# Substitutions in a nanobody against a nanohaloarchaeal toxin

The target was the cytotoxic translational repressor of a toxin-antitoxin stability system from unclassified Candidatus Nanohaloarchaea.

Target sequence: MNYSFKETAKNSLEELDVDEVKEILRLIEEMIEEGFSHPKVKMIKERNGDWVYRLKVDRENTNHRVFLDYVEGDIKILDIMHRDVAYEGKYGNG

Starting nanobody, numbered sequentially along the chain: DVQLQASGGGSVQAGGSLRLSCVASQNISRFFIMGWYRQVPGSQRERVALISSALILYAGSVEGRFTISRDNAKNSIYLQMNNLKPEDSAVYYCRADLDDAYWGQGTQVTVSS

This is the structural model for those sequences.
């Protein structure tokens, strides 16, 4: 199973320190190995009504939400946001 | 024990190119993330580029000019530096992460105007 990053997600990672990037990547790899039944993965409904997967990254100094799609066996990382702002926009449920 | 050996630094005129190499003492497929950092005297090391199996990141100041790559067969990562500027002058360090971070000894890059 391969995964890739949308430009918006890459831009977010470029603003994080390497330890934060490393923890986010570790959790993504863990999700890939365990599948979408992983306890940190949930489907959520976007404000526009579409469904997206969300991976919670909650570590000592890394508290982010990873939003992703799964299409035809490939994972696309759409957005990576700090937990404090992750649900204020398109991923908010009202 | 992890050892990293960086090389390929040198002096070059502005607008020139250099290629840095970092050879690991172990199979680099073991490292979760590797990368290049640089440091000028009196400053903290700054991230230049990171590479993993799925991700390449660059500092904004080098994007479009520098290219990081990985060659598992040679246990190496590389930094191709094009269109060099005097502000790129620094000691360049390679880094590799398992659980802990490991650093190579630096290689000096000097860009004269």
């Amino acid at each position: 199973m391969n995964y890739s990053f949308k430009e918006t997600a890459k831009n977010s990672l470029e603003e994080l320190d390497v330890d934060e990037v490393k923890e986010i990547l570790r959790l993504i790899e863990e999700m890939i190995e365990e599948g979408f039944s992983h306890p940190k993965v949930k489907m959520i409904k976007e404000r526009n009504g579409d469904w997206v997967y969300r991976l919670k990254v909650d570590r000592e100094n890394t508290n982010h939400r990873v939003f992703l799609d799964y299409v035809e066996g490939d994972i696309k990382i759409l957005d990576i946001m700090h937990r404090d702002v992750a649900y204020e926009g398109k991923y908010g449920n009202g | 024990d992890v050892q990293l050996q960086a090389s390929g630094g040198g002096s070059v005129q502005a607008g020139g190119s250099l290629r840095l190499s970092c050879v690991a003492s172990q199979n680099i497929s073991r490292f979760f993330i590797m990368g290049w950092y640089r440091q000028v005297p009196g400053s903290q090391r700054e991230r230049v580029a990171l590479i993993s199996s799925a991700l390449i990141l660059y500092a904004g100041s080098v994007e479009g000019r520098f290219t990081i790559s990985r060659d598992n067969a040679k246990n190496s990562i590389y930094l191709q530096m094009n269109n060099l500027k005097p502000e790129d002058s620094a000691v360049y360090y390679c880094r590799a992460d398992l659980d802990d971070a490991y650093w190579g000894q630096g290689t000096q890059v000097t860009v004269s105007s």

Nothing was measured at the bench, so every structure and every change in binding described here is a computed prediction.

## Ile33→Ala, Ala54→Val, Leu98→Gln and Ala101→Gly

The first candidate changed all three of the nanobody's binding loops (CDRs). Ile33 in CDR1 had grazed target Val21, Lys22 and Leu25, and Ala54 in CDR2 had rested against target Tyr3. In CDR3, the Leu98 backbone had hydrogen-bonded to target Arg26, while Ala101 had no lasting contact.

Predicted affinity fell far below that of the starting design, which remained the running best. The candidate had no reliable binding pose, so contacts could not identify which substitution was responsible.

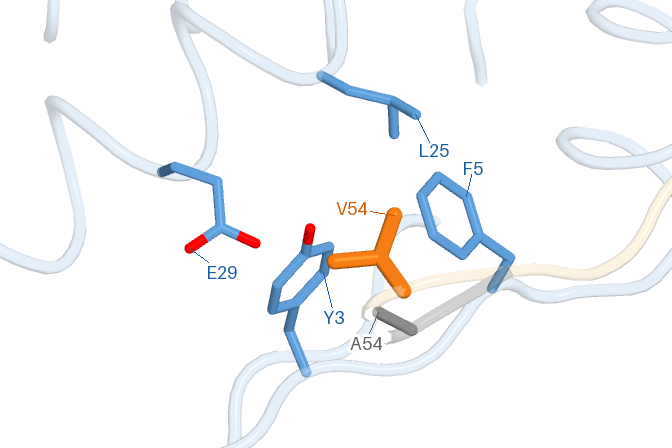
Ala54→Val laid onto the earlier pose, with the old side chain gray, the new one orange, and target Tyr3, Phe5, Leu25 and Glu29 blue. Only one of the repeated predictions is pictured each time, with dashes for its possible hydrogen bonds; the discussion ignores those that don't recur across predictions.

## Tyr58→Arg and Arg95→His

Tyr58 in CDR2 had brushed target Glu14. Arg95 in CDR3 had lain against target Val18 and formed a salt bridge with target Asp19.

For this variant, modelled affinity was much lower than for the running best, and its placement was uncertain. Histidine is shorter than arginine and mostly neutral, so it may have given up those contacts without replacing them, although Tyr58→Arg could also have been responsible.

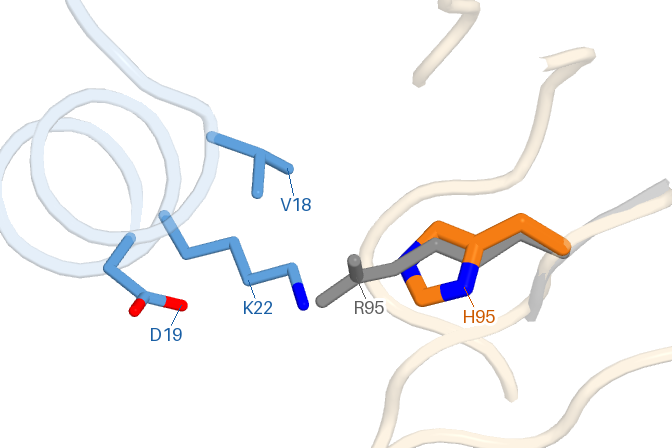
Arg95→His beside target Val18, Asp19 and Lys22.

## Ile33→Lys, Leu50→Ser, Ala54→Trp and Arg95→Met

Nanobody Ile33 had skimmed target Val21, Lys22 and Leu25. In CDR2, Leu50 had met target Val18 and Ala54 target Tyr3, while Arg95 in CDR3 had engaged target Val18 and Asp19.

With these substitutions, predicted binding weakened sharply, and no dependable pose emerged. A charge near nonpolar residues, lost hydrophobic contact or an oversized ring could each have contributed.

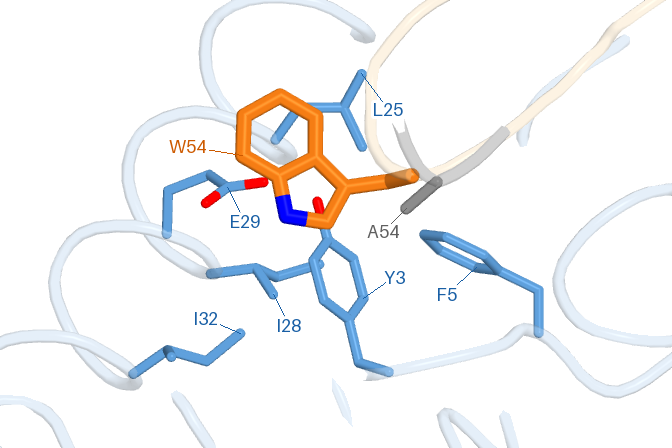
Ala54→Trp laid onto the earlier pose, among target Tyr3, Phe5, Leu25, Ile28, Glu29 and Ile32.

## Ser52→Tyr

Ser52, a small CDR2 residue, had made only glancing contact with target Leu25.

Computed affinity was greatly diminished relative to the running best. The complex could not be modelled with confidence, but a likely explanation is that a tyrosine ring did not fit between the loop and the target helix. A residue that makes little contact may still have little room to grow.

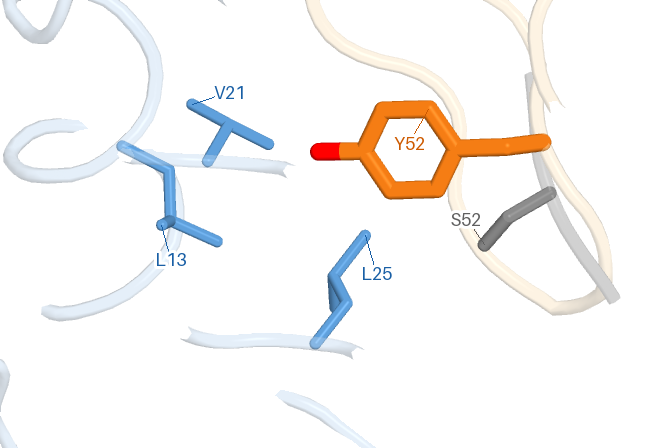
Ser52→Tyr near target Leu13, Val21 and Leu25.

## Leu57→Gly

Leu57 in CDR2 had nestled against target Leu13, Glu14 and Val21.

The glycine variant had far lower predicted affinity than the running best and no trustworthy pose. Removing the side chain probably left a largely nonpolar patch of the target uncovered, and glycine may also have loosened the nanobody's backbone.

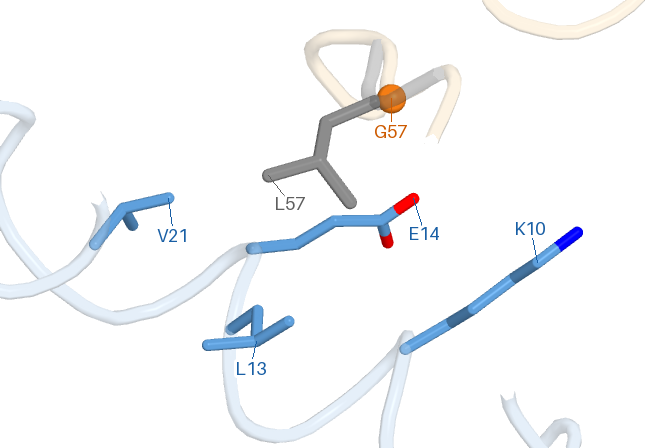
Leu57→Gly laid onto the earlier pose, with target Lys10, Leu13, Glu14 and Val21.

## Ala101→His

Ala101 in CDR3 had made no persistent contact with the target.

With Ala101→His, predicted binding improved, and this candidate became the running best. The histidine had no steady partner either, although a backbone hydrogen bond to target Lys22 moved from nanobody Asp99 to Leu98. The loop may have settled differently, but the contacts did not clearly explain the gain.

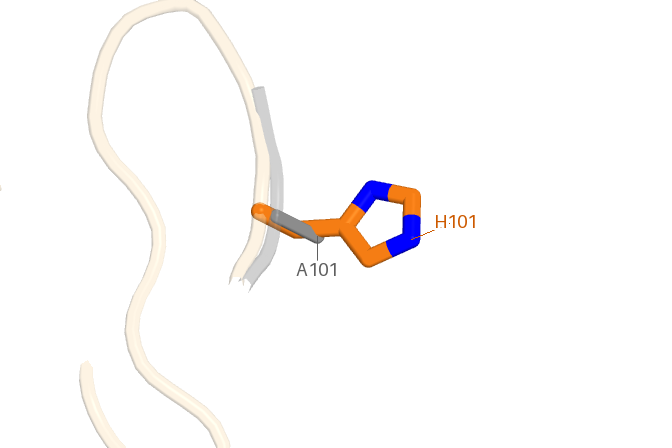
Ala101→His, with no target residue close enough to be drawn.

## Ile33→Asp and Leu57→Asp

In the running best, nanobody Ile33 had leaned on target Lys22 and Leu25, and nanobody Leu57 on target Lys10, Leu13 and Glu14.

Expected affinity dropped steeply, and the candidate could not be placed reliably. Burying a carboxylate against nonpolar side chains is costly, and at position 57 it might also have been repelled by target Glu14. The two substitutions' effects could not be separated.

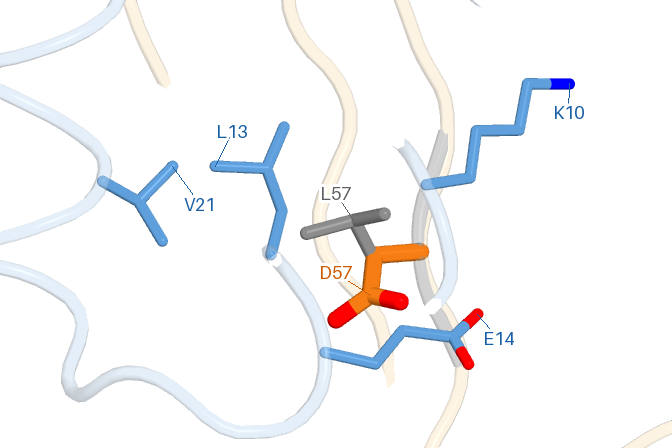
Leu57→Asp laid onto the earlier pose, facing target Lys10, Leu13, Glu14 and Val21.

## Ile56→Val, Leu57→Val, Tyr58→Lys and Asp100→Tyr

In CDR2, Leu57 had sat against target Lys10, Leu13 and Glu14, while its neighbours Ile56 and Tyr58 had grazed target Lys10 and Glu14, respectively. Asp100 in CDR3 had just reached target Lys22.

This variant's modelled affinity was much lower than the running best's, with no convincing pose. Shortening Leu57 may have contributed, as the glycine result suggested, but the other substitutions could not be ruled out.

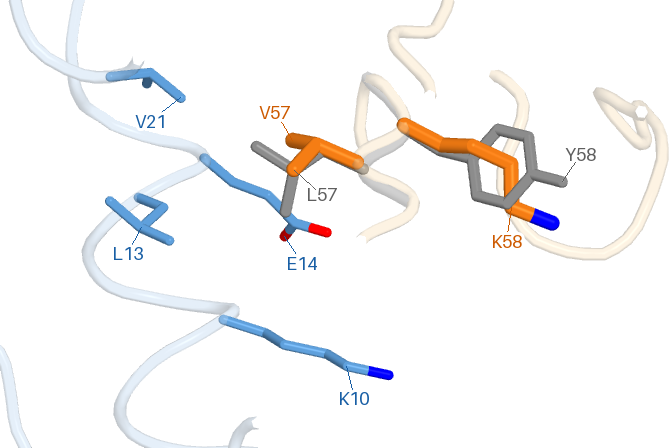
Leu57→Val and Tyr58→Lys laid onto the earlier pose, with target Lys10, Leu13, Glu14 and Val21.

## Ala54→Met

The methyl group of nanobody Ala54 had reached only target Tyr3.

With Ala54→Met, computed binding strengthened, and the substitution was carried forward. Methionine touched Tyr3 and Phe5 on the target's strand, and Leu25, Ile28 and Glu29 on its helix. The long, flexible side chain probably filled a hydrophobic groove between them.

Nearby, the nanobody's Ser53 backbone gained a hydrogen bond to target Tyr3, and its Ile33 exchanged target Leu25 for Val18. Nanobody Phe32 and Leu55 lost their packing against target Glu29 and Leu13, respectively.

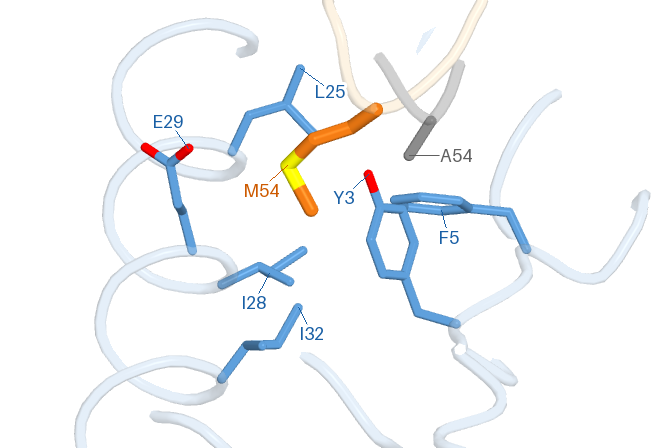
Ala54→Met among target Tyr3, Phe5, Leu25, Ile28, Glu29 and Ile32.

## Leu57→Met

Nanobody Leu57 had been in contact with target Lys10, Leu13 and Glu14.

Predicted affinity diminished against the running best, so leucine stayed. Methionine met target Leu13, Glu14 and Val21, but the backbone hydrogen bond from nanobody Tyr58 to target Glu14 disappeared. Hydrophobicity alone was apparently insufficient, and leucine's branched shape may have seated this segment better.

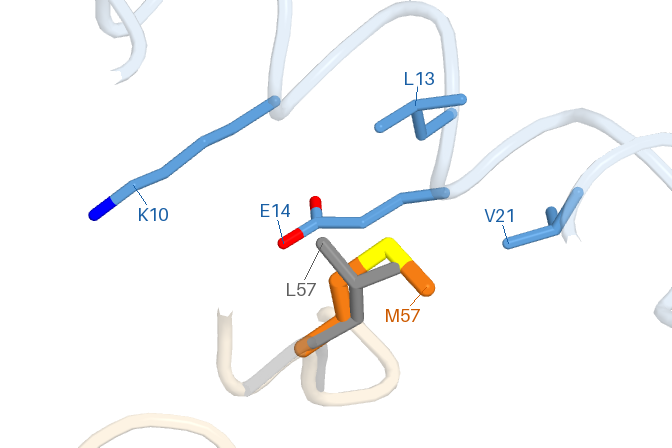
Leu57→Met beside target Lys10, Leu13, Glu14 and Val21.

## Met54→Val

Nanobody Met54 had spanned target Tyr3, Phe5, Leu25, Ile28 and Glu29.

For the valine variant, expected affinity was far lower than for the running best. Valine reached only target Tyr3, and nanobody Ser53 lost its hydrogen bond to that residue. New packing by nanobody Phe32, Leu55 and Leu57 did not compensate, supporting the inference that position 54 needed reach.

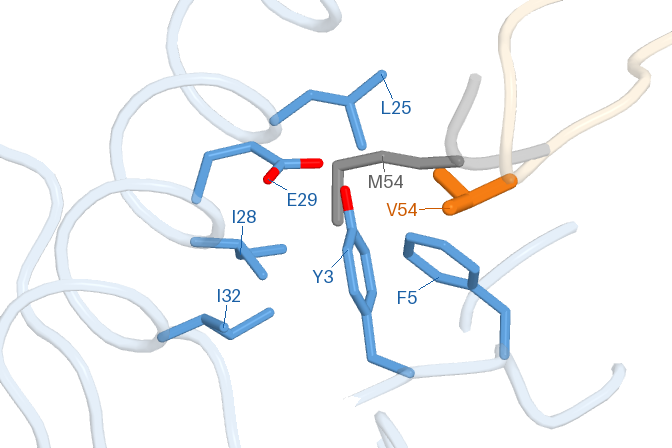
Met54→Val with target Tyr3, Phe5, Leu25, Ile28, Glu29 and Ile32.

## Phe32→Ile

Phe32 in CDR1 had lain across target Lys22, Leu25 and Arg26.

With Phe32→Ile, predicted binding held steady, and phenylalanine was kept. Isoleucine still touched target Lys22 and Arg26, while nanobody Ile33 took over contact with target Leu25. Nanobody Asp99 gained a backbone hydrogen bond as Tyr58 lost one, so the changes may have roughly cancelled.

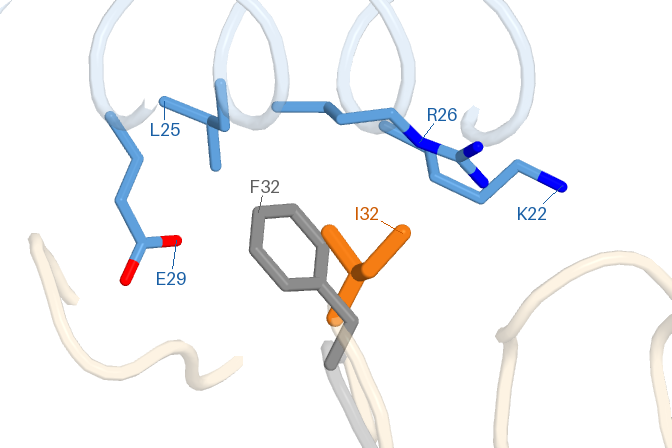
Phe32→Ile against target Lys22, Leu25, Arg26 and Glu29.

## Leu55→Ile and Ile56→Asp

In CDR2, Leu55 had pressed against target Phe5 and Leu25, whereas Ile56 had no consistent partner.

Modelled affinity improved over the running best, and both substitutions were adopted. Ile55 kept leucine's contacts and added target Lys10, which nanobody Asp56 lightly touched. Framework Glu63 gained a salt bridge to the same lysine, and nanobody Leu57 shifted from it to target Val21. More acidic surroundings plausibly suited the lysine, though neither substitution was tested alone.

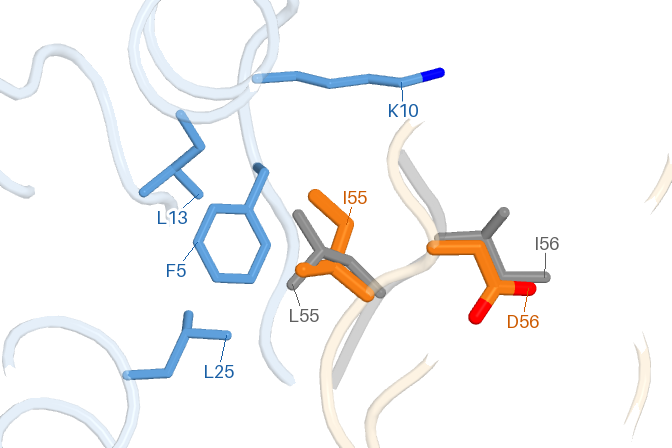
Leu55→Ile and Ile56→Asp near target Phe5, Lys10, Leu13 and Leu25.

## Ser52→Thr

Nanobody Ser52 had still only brushed target Leu25.

The threonine variant's computed affinity was similar to that of the running best, which stayed unchanged. Threonine packed against target Leu25, and nanobody Phe32 and Ser53 gained contacts with target Glu29. There was apparently room for an extra methyl group, but added contacts did not guarantee a better prediction.

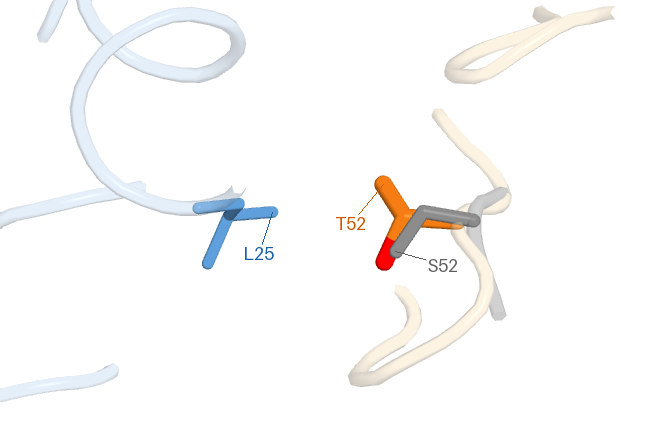
Ser52→Thr next to target Leu25.

## Asp99→Thr

Asp99 in CDR3 had formed a salt bridge with target Arg26.

With Asp99→Thr, predicted binding was essentially unchanged, and the candidate was set aside. Threonine only grazed target Lys22, and both the salt bridge and nanobody Leu98's backbone hydrogen bond to target Arg26 were lost. Those interactions probably contributed little, perhaps because water competed for them.

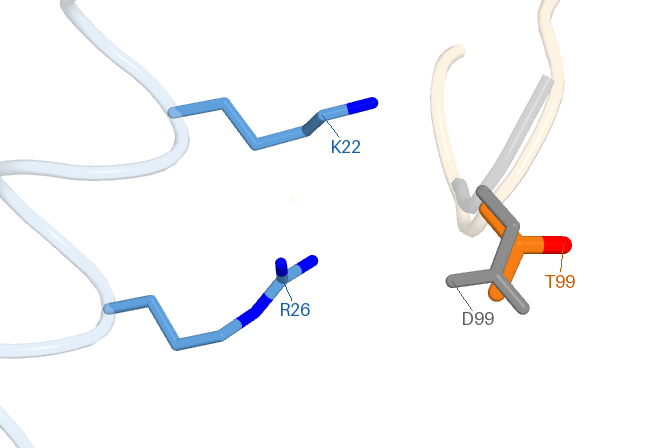
Asp99→Thr with target Lys22 and Arg26.

## Leu98→Gln

Leu98 in CDR3 had hydrogen-bonded through its backbone to target Lys22 and Arg26.

Expected affinity was retained at about the level of the running best, and leucine stayed. Glutamine made the same bonds, presumably because backbone interactions depend little on the side chain.

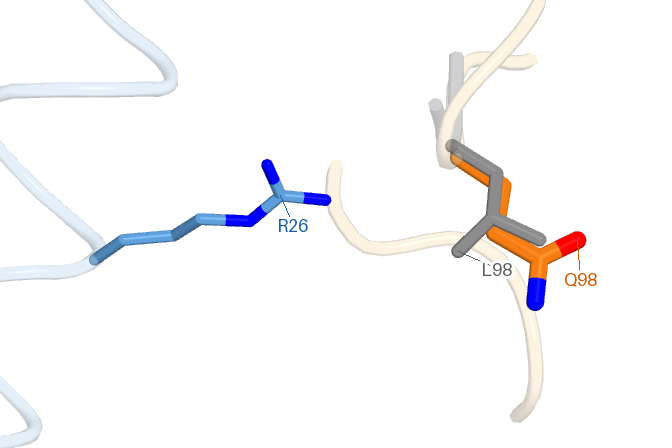
Leu98→Gln beside target Arg26.

## Ile33→Gly, Ser52→Thr, Arg95→Phe and Asp99→Thr

Nanobody Ile33 had rested on target Val18, Val21 and Lys22. The nanobody's Ser52 had skimmed target Leu25, its Arg95 had by now only grazed target Val18 and Asp19, and its Asp99 had paired with target Arg26.

This variant's predicted affinity was higher, and it became the running best. Nanobody Phe95 packed against target Val18 and Thr52 against target Leu25, while Gly33 and Thr99 made no lasting contact. Nanobody Phe32 moved from target Arg26 toward Val21. In CDR3, Asp97 gained packing with target Lys22, His101 hydrogen-bonded to target Asp19, and Leu98 lost its bond to target Arg26.

Each threonine had been neutral alone, which suggests a role for the other pair. Glycine may have cleared space for the aromatic rings, but neither Gly33 nor Phe95 was isolated.

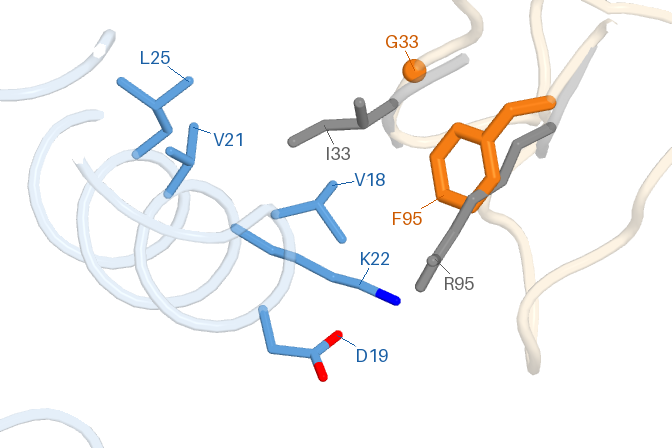
Ile33→Gly and Arg95→Phe with target Val18, Asp19, Val21, Lys22 and Leu25.

## The overall best design

That candidate was the overall best and was predicted to bind far better than the starting nanobody. It carried Ile33→Gly, Ser52→Thr, Ala54→Met, Leu55→Ile, Ile56→Asp, Arg95→Phe, Asp99→Thr and Ala101→His, and its interface was modelled with confidence.

Final sequence: DVQLQASGGGSVQAGGSLRLSCVASQNISRFFGMGWYRQVPGSQRERVALITSMIDLYAGSVEGRFTISRDNAKNSIYLQMNNLKPEDSAVYYCFADLTDHYWGQGTQVTVSS

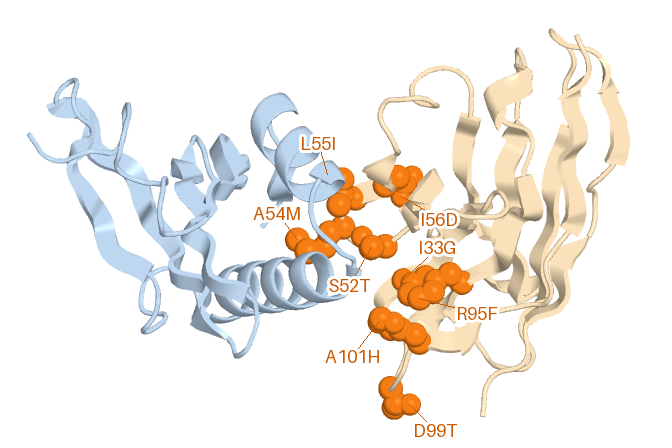
The whole final complex, with the target pale blue, the nanobody pale orange, and side chains that differ from the start as orange spheres.

## What this target wants from a binder

The predictions favored a closely fitted hydrophobic CDR2. This meant a long, flexible methionine at 54 between the target's strand and helix, a branched aliphatic residue at 55, and leucine at 57 against target Leu13, Glu14 and Val21. Nanobody Phe32, Leu50 and Phe95 extended the nonpolar cover over target Val18, Val21 and Leu25, although Phe95 was tested only alongside Gly33.

Polar contacts completed the favored interface. Nanobody Glu63 and Asp97 paired with target Lys10 and Lys22, nanobody His101 bonded to target Asp19, and framework Arg47 bonded to the target's backbone. Nanobody positions 53, 58 and 98 contributed backbone hydrogen bonds, and the side chains at 98 and 99 tolerated change.

The predictions argued against a bulky ring at nanobody position 52, a short side chain at 54, and every replacement tried for Leu57. Charges at 33 also fared poorly, though they were only tried together with other substitutions.